Shaping a minibinder against Xanthomonas glucokinase

The binder covered a surface of Xanthomonas glucokinase where several strands lie beside a helix, a largely nonpolar patch interspersed with polar and charged groups. The starting design was an 87-residue minibinder with four helices. All structures here were computed, so every effect on binding is a prediction rather than a measurement.

Target sequence: MTAPSKPVLVADIGGTNARFALADVDASVPLLDDTSREFAVVDFGSLGEAARYYLDQIGVQATQGVFAVAGRVDGDEARITNHPWVISRSRTASMLGFSSLHLINDFAAQAMAISLLRPQST

Starting binder: MSRRLLRRLLRAFLRLAIALAFFPPPNRDELLEELNRRLNEADDEPDPRRRLAKGARIAAEFMRRFPEVLSEGEAEEMERFAEEAER

Computed backbone of the complex, before any changes:
Amino acid sequence: MTAPSKPVLVADIGGTNARFALADVDASVPLLDDTSREFAVVDFGSLGEAARYYLDQIGVQATQGVFAVAGRVDGDEARITNHPWVISRSRTASMLGFSSLHLINDFAAQAMAISLLRPQST
Amino acid sequence: MSRRLLRRLLRAFLRLAIALAFFPPPNRDELLEELNRRLNEADDEPDPRRRLAKGARIAAEFMRRFPEVLSEGEAEEMERFAEEAER
């Protein structure tokens, strides 16, 4: 069975889209690509609402999360470039009932924006 | 730079994030703070190609700290991405 034994909610949060997936740290391939879902950020009032919706859709309970955010991460707070969401790690963890939540600056969101702007071949 | 390469790099970065969450940490909070500080500083680079290259090189550095989870090949791919971004 491929159901995670201790699932971790993983997210890549940009200004337009939020992508969520689950990780199973006991699996040989920890990131579970078949659990990946993408949502428009505009459809939710907060990151916590989007994450709750995802977990309800997948039908999996998680108490730990690691969120990569397209923006600066300073202490308890992250600010997403070009979007009004201001993310509090502690408030989001409390809303989700998480025992741990980590926020990480996601430089890779810039890669997505650059690939949409111009080819580099010149 | 192909979209497939970008997706592979995003997955590699997310695996780094997972590694940070689950390695037994004498210094997990310090490591997370260091990573975020360095990526925040890279975000100050005004040229978007150089900004991306700086972030990718920082990510590769951190990946090499978790060889049990992240391969040297993944770190090397991240560095090649940085070179491509600067061209």

Each variant was made from the best design so far, called the baseline, and compared with it. Target residues are labelled as such, and all others belong to the binder.

L10F/N40K scored far below the starting design. In helix 1, L10 had rested against target A108, while N40 in helix 2 had hydrogen-bonded to target R72, V73, D74 and N105. The model could not place the variant reliably. Lysine probably could not reproduce the bonds of a short amide that both donates and accepts, although the bulkier F10 may also have contributed.

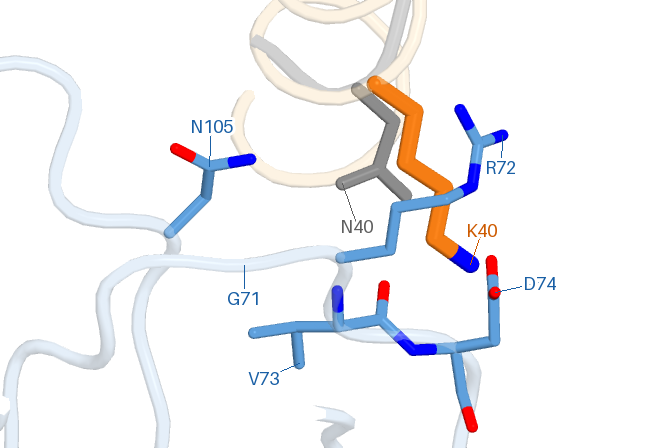
N40K laid onto the starting pose, with the old side chain gray, the new one orange and target G71, R72, V73, D74 and N105 blue. Each close-up shows one of several predicted models, with close polar atoms joined by dashes; the description keeps to bonds found in a majority of the models.

With F13T/D44E, predicted affinity decreased. F13 in helix 1 had lain across target I104 through F107, which the smaller threonine only grazed. E44 preserved the salt bridge to target R72, so reduced packing at position 13 seemed the likelier cause.

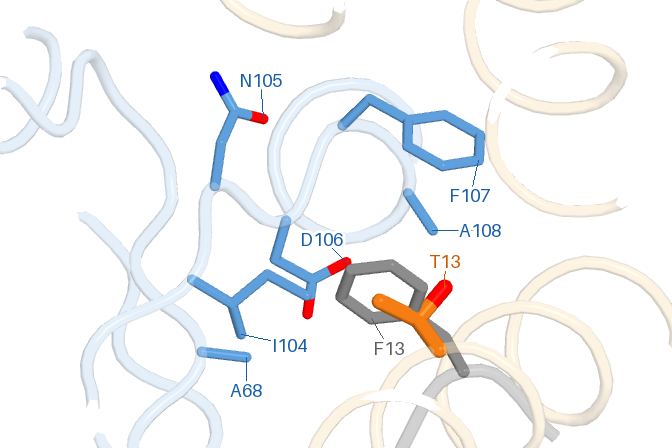
F13T beside target A68 and I104 through A108.

F23G/L32R made the modelled interaction stronger and became the baseline. In helix 2, R32 kept the leucine's packing against target H102 and I104 and added a hydrogen bond to that histidine. Arginine's long stem and polar tip plausibly suited this mixed site. Loop position 23 had no consistent target contact before or after, though glycine could have acted indirectly.

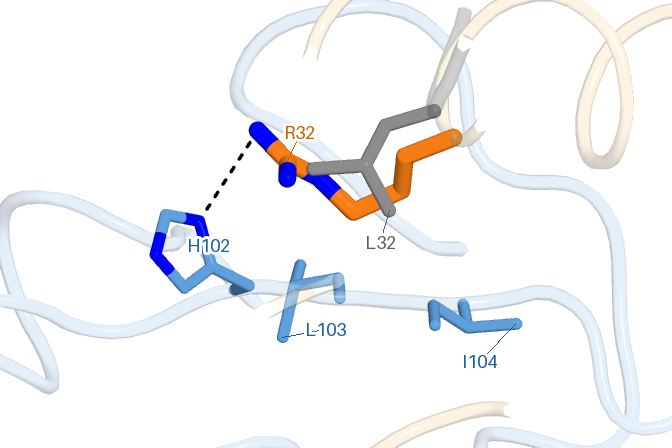
L32R beside target H102, L103 and I104.

R3Y/L6W left predicted affinity about the same and was not kept. Near the start of helix 1, Y3 lay against target M112, L117 and P119, where arginine had hardly reached. W6 retained contact with target A111 and M112 and added target A108 and L117. The broader packing brought no evident net benefit.

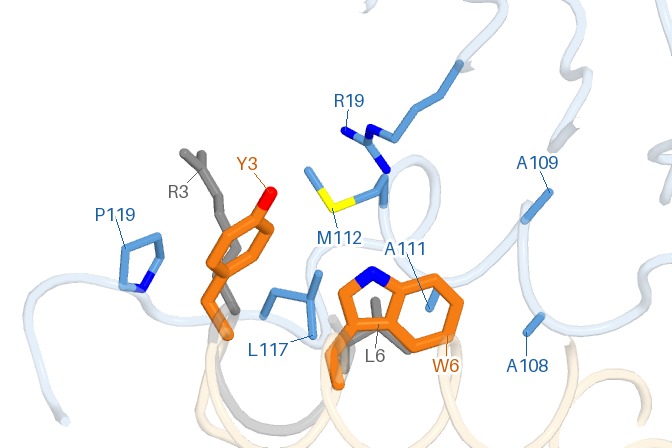
R3Y and L6W near target A108, A111, M112, L117 and P119.

Predicted affinity increased with L10R/L20V, and both substitutions were carried forward. L10 had packed against target A108 and M112, whereas R10 formed a salt bridge with target D12, despite lying near the positive target R19. V20, also in helix 1, maintained contact with target I104. The new charge pair was a plausible source of the gain, but neither substitution was tested alone.

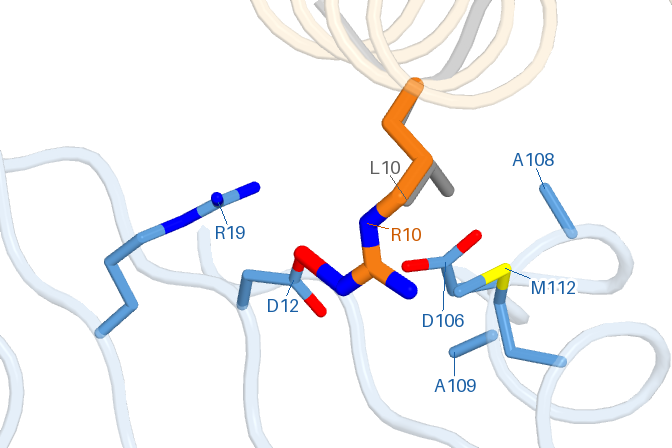
L10R among target D12, R19, D106, A108 and M112.

By the model, R3H/I18K/A21S/R51L was much less likely to bind. In helix 1, I18 had contacted target V10 and A23, and A21 had contacted target V66 and H102, while R3 and R51 were peripheral. No dependable arrangement of the complex emerged. Placing a charge and a hydroxyl against largely nonpolar strands may have been costly, since both groups prefer water.

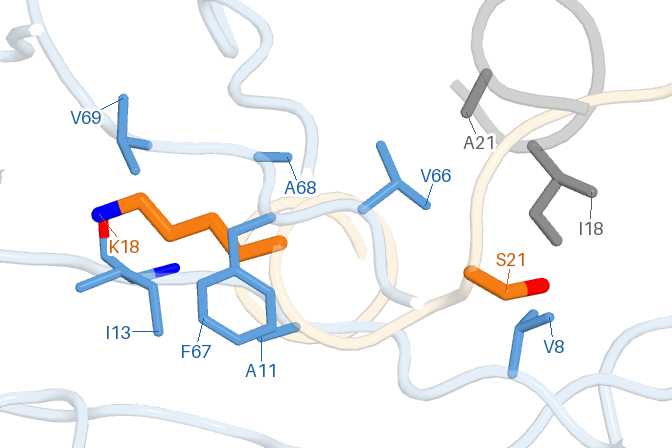
I18K and A21S laid onto the baseline pose, with target V8, A11, I13 and V66 through V69.

F22M/L52I scored below the baseline. The F22 ring had spread over target V8, V25, Q64, G65, V66 and H102, but methionine retained only target Q64 and V66. In helix 3, I52 kept target A111 while exchanging target F107 for I114. Either loss of packing could have explained the decline.

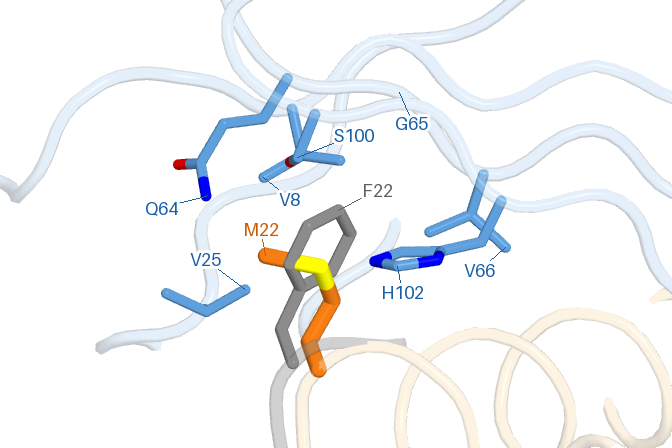
F22M among target V8, V25, Q64, V66 and H102.

Predicted affinity decreased sharply with L14W/A21I/N40W/A59Y. Every substitution enlarged a residue already in contact: L14 with target V10 and L31, A21 with target V66 and H102, N40 with the polar site around target D74, and A59 with target F107. The model found no trustworthy placement, suggesting that the interface could not accommodate so much bulk.

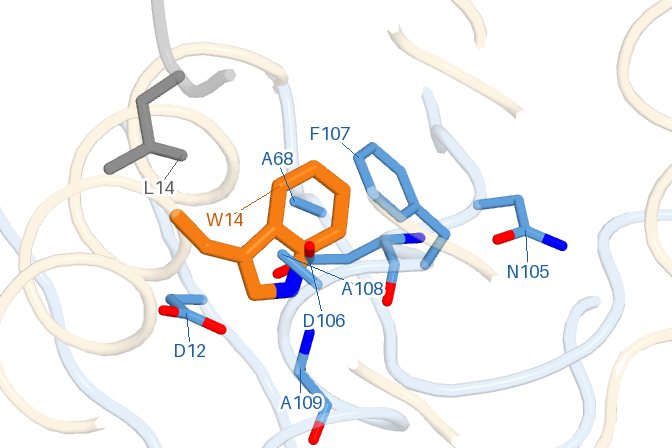
L14W laid onto the baseline pose, with target D12, A68 and N105 through A109.

L14V/V20M made the modelled interaction much weaker. The shorter V14 still reached target L31 but lost target V10, and M20 only brushed target I104, against which valine had packed. Both substitutions preserved nonpolar character, so length and shape apparently mattered along this face of helix 1.

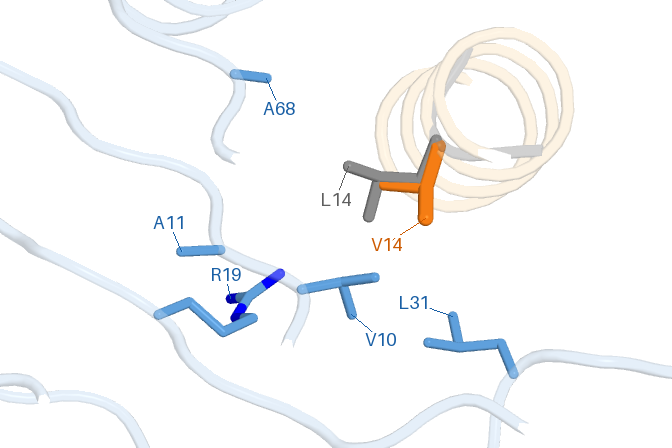
L14V near target V10, A11, R19, L31 and A68.

The variant R11L/F13L/F22V/L35N scored far below the baseline. L11 could not replace the salt bridge from R11 to target D33, L13 left the stretch around target F107, and V22 kept only target Q64. Position 35 remained marginal. The whole binder also shifted, making the cost of any single substitution hard to separate.

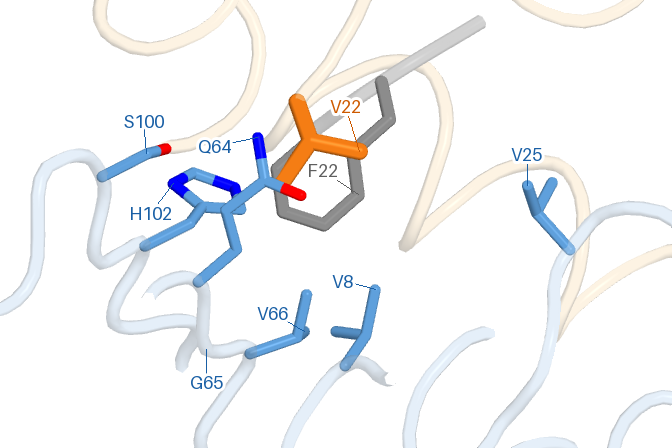
F22V with target V8, V25, Q64, V66 and H102.

For L35F/L52V, predicted affinity decreased greatly. F35 in helix 2 made fuller contact with target I104 than leucine had, but V52 lost target F107 while retaining target A111. Like isoleucine before it, valine branches close to the backbone and may have been poorly shaped to reach that ring. V20 also lost target I104, so the larger F35 may have disturbed neighbouring packing.

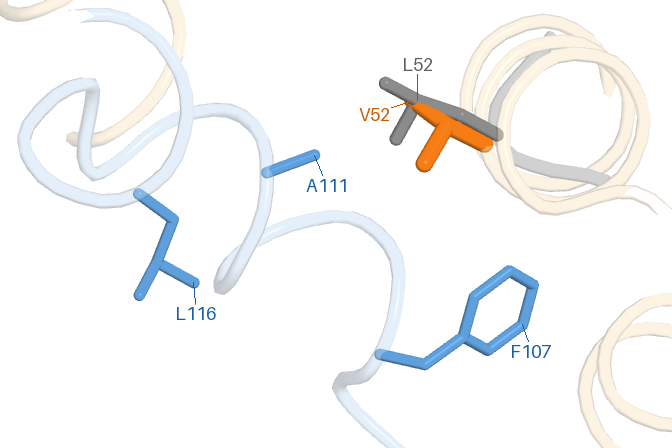
L52V beside target F107, A111 and L116.

L9Y/R10K/F22M/L39G was far less likely to bind, according to the model. Y9 extended its contact from target A108 to target A109 and M112, and K10 preserved the salt bridge with target D12. However, M22 covered less than phenylalanine had, and G39 gave up most of the leucine's packing on target N105 and F107. These losses probably outweighed any gain, and glycine may also have loosened helix 2.

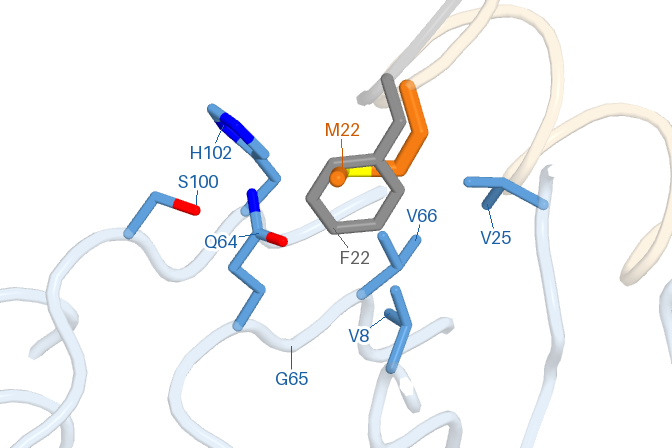
F22M near target V8, V25, Q64 through V66 and H102.

The modelled interaction became much weaker with F13L/N36P/P48A/L52M. N36 had hydrogen-bonded to the backbone of target L103 and N105. Proline lost those bonds and may have distorted helix 2. Meanwhile, L13 lost target A68 and N105, A48 scarcely reached target I114, and M52 lost target F107, leaving several possible causes.

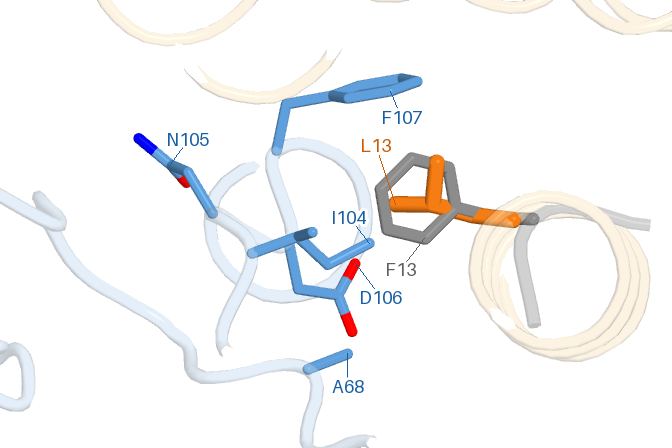
F13L alongside target A68 and I104 through F107.

S2A/V20A decreased predicted affinity. Position 2 had no lasting target contact as either serine or alanine, whereas shortening V20 removed its packing against target I104. That loss offered the simplest explanation, although an indirect effect of A2 remained possible.

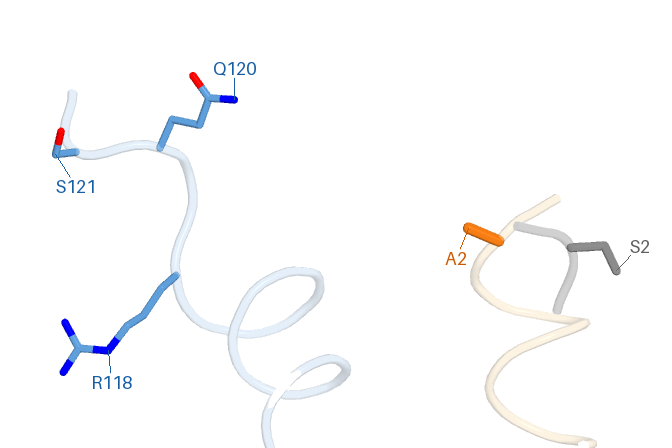
S2A with target R118, Q120 and S121.

R15V/N36K scored far below the baseline. V15 settled against target P30, which arginine had only skimmed, but the binder shifted and K36 made no stable contact with the target. The asparagine's packing on target V73 and its bonds to the target backbone were gone, again suggesting that a short amide suited this site.

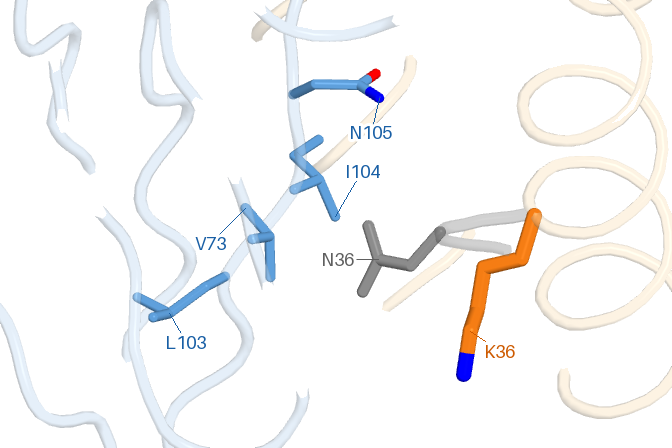
N36K near target V73, L103, I104 and N105.

F13Q/P25S/F62Y/E84R was more likely to bind, by the model, and became the baseline. Q13 lay against target D106, F107 and A108, giving up the ring's contacts with target A68, I104 and N105. The other substituted positions stayed off the interface, while M78 gained contact with target F107 and R10 with target R19. The contacts did not clearly explain the improvement, but an aromatic residue at position 13 was evidently dispensable in this combination.

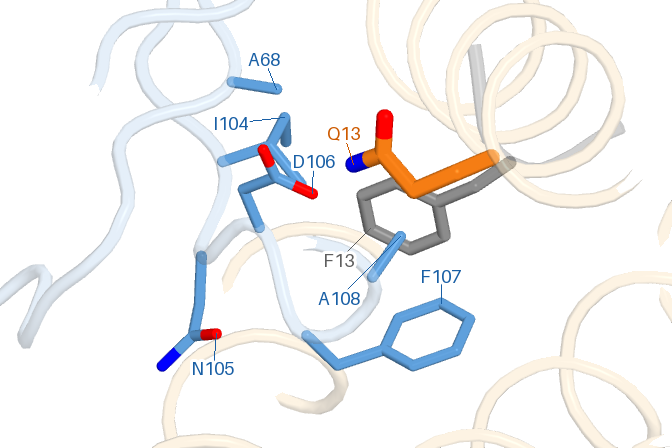
F13Q beside target A68 and I104 through A108.

With R10L/A17V/L39R/A59S, the modelled interaction got weaker. L10 exchanged the salt bridge to target D12 for nonpolar contacts around target M112, and V17 packed more fully near target V66 and I104. R39 gained a salt bridge to target D106, but both it and S59 lost target F107. The binder moved, and its new contacts apparently did not compensate for the old ones.

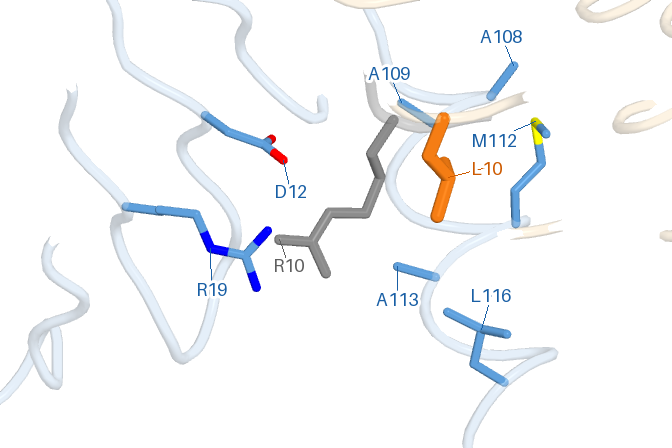
R10L among target D12, R19, A109, M112, A113 and L116.

N36F/L39N brought a large decrease in predicted affinity. F36 rested against target L103 and I104, but its ring could not make the asparagine's hydrogen bonds to the target backbone. N39 retained target F107 and lost target N105. Packing seemed a poor replacement for hydrogen bonding at position 36, though N39 may have shared the cost.

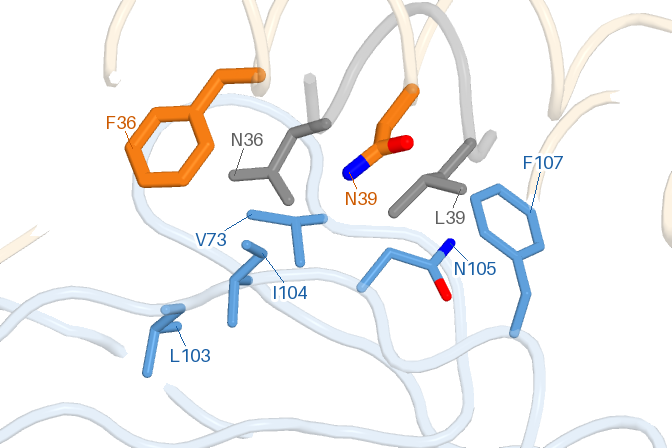
N36F and L39N with target V73, L103, I104, N105 and F107.

R10Q/L35I/N40S/F81Y scored far below the baseline. Q10 hydrogen-bonded to target R19 but gave up the salt bridge to target D12, and the shorter S40 lost the asparagine's hydrogen-bond network. I35 gained packing on target I104, and Y81 in helix 4 bonded to the backbone of target A111. The polar interactions lost were probably worth more than these additions.

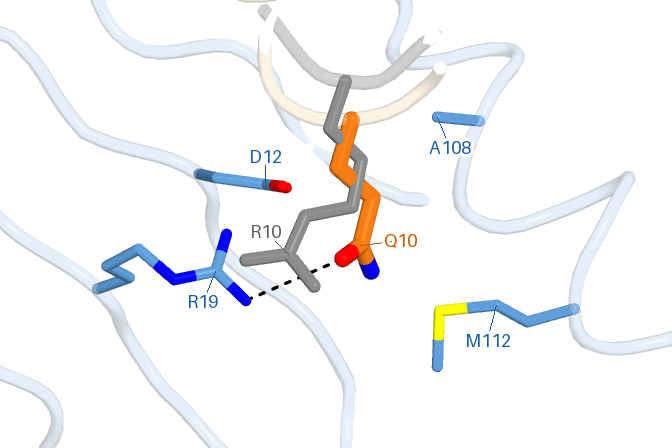
R10Q near target D12, R19, A108 and M112.

The best design overall combined F23G/L32R, L10R/L20V and F13Q/P25S/F62Y/E84R. It scored far above the starting design, and its interface was predicted with confidence.

Final binder: MSRRLLRRLRRAQLRLAIAVAFGPSPNRDELREELNRRLNEADDEPDPRRRLAKGARIAAEYMRRFPEVLSEGEAEEMERFAERAER

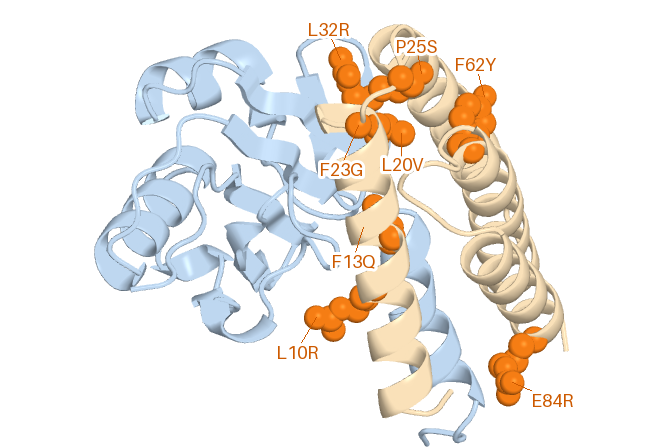
The final complex, with the target pale blue, the binder pale orange and side chains that differ from the start shown as orange spheres.

Because substitutions always came in groups, the preferences of individual positions remained inferences. Along helix 1, the predictions favored closely fitted nonpolar side chains: L14 and I18 against target V10, V20 against target I104, a small A21 beside target V66, and an aromatic F22 spanning target V8, V25 and V66. They also favored enclosing target F107 with L39, L52, A56, A59 and M78. Of the residues tried at position 52, only leucine packed against that ring.

At the polar sites, the predictions favored asparagine at positions 36 and 40, bonding to the target backbone and to the site around target D74 and N105. Every variant that replaced either scored far below its baseline. Arginine suited positions 10, 11 and 32, facing target D12, D33 and H102 respectively, while an acidic residue at 44 paired with target R72 and glutamine was accommodated at 13. The predictions argued against replacing the helix 2 asparagines, putting charge on the nonpolar strands, trimming the fitted hydrophobic side chains, or crowding occupied sites with large rings.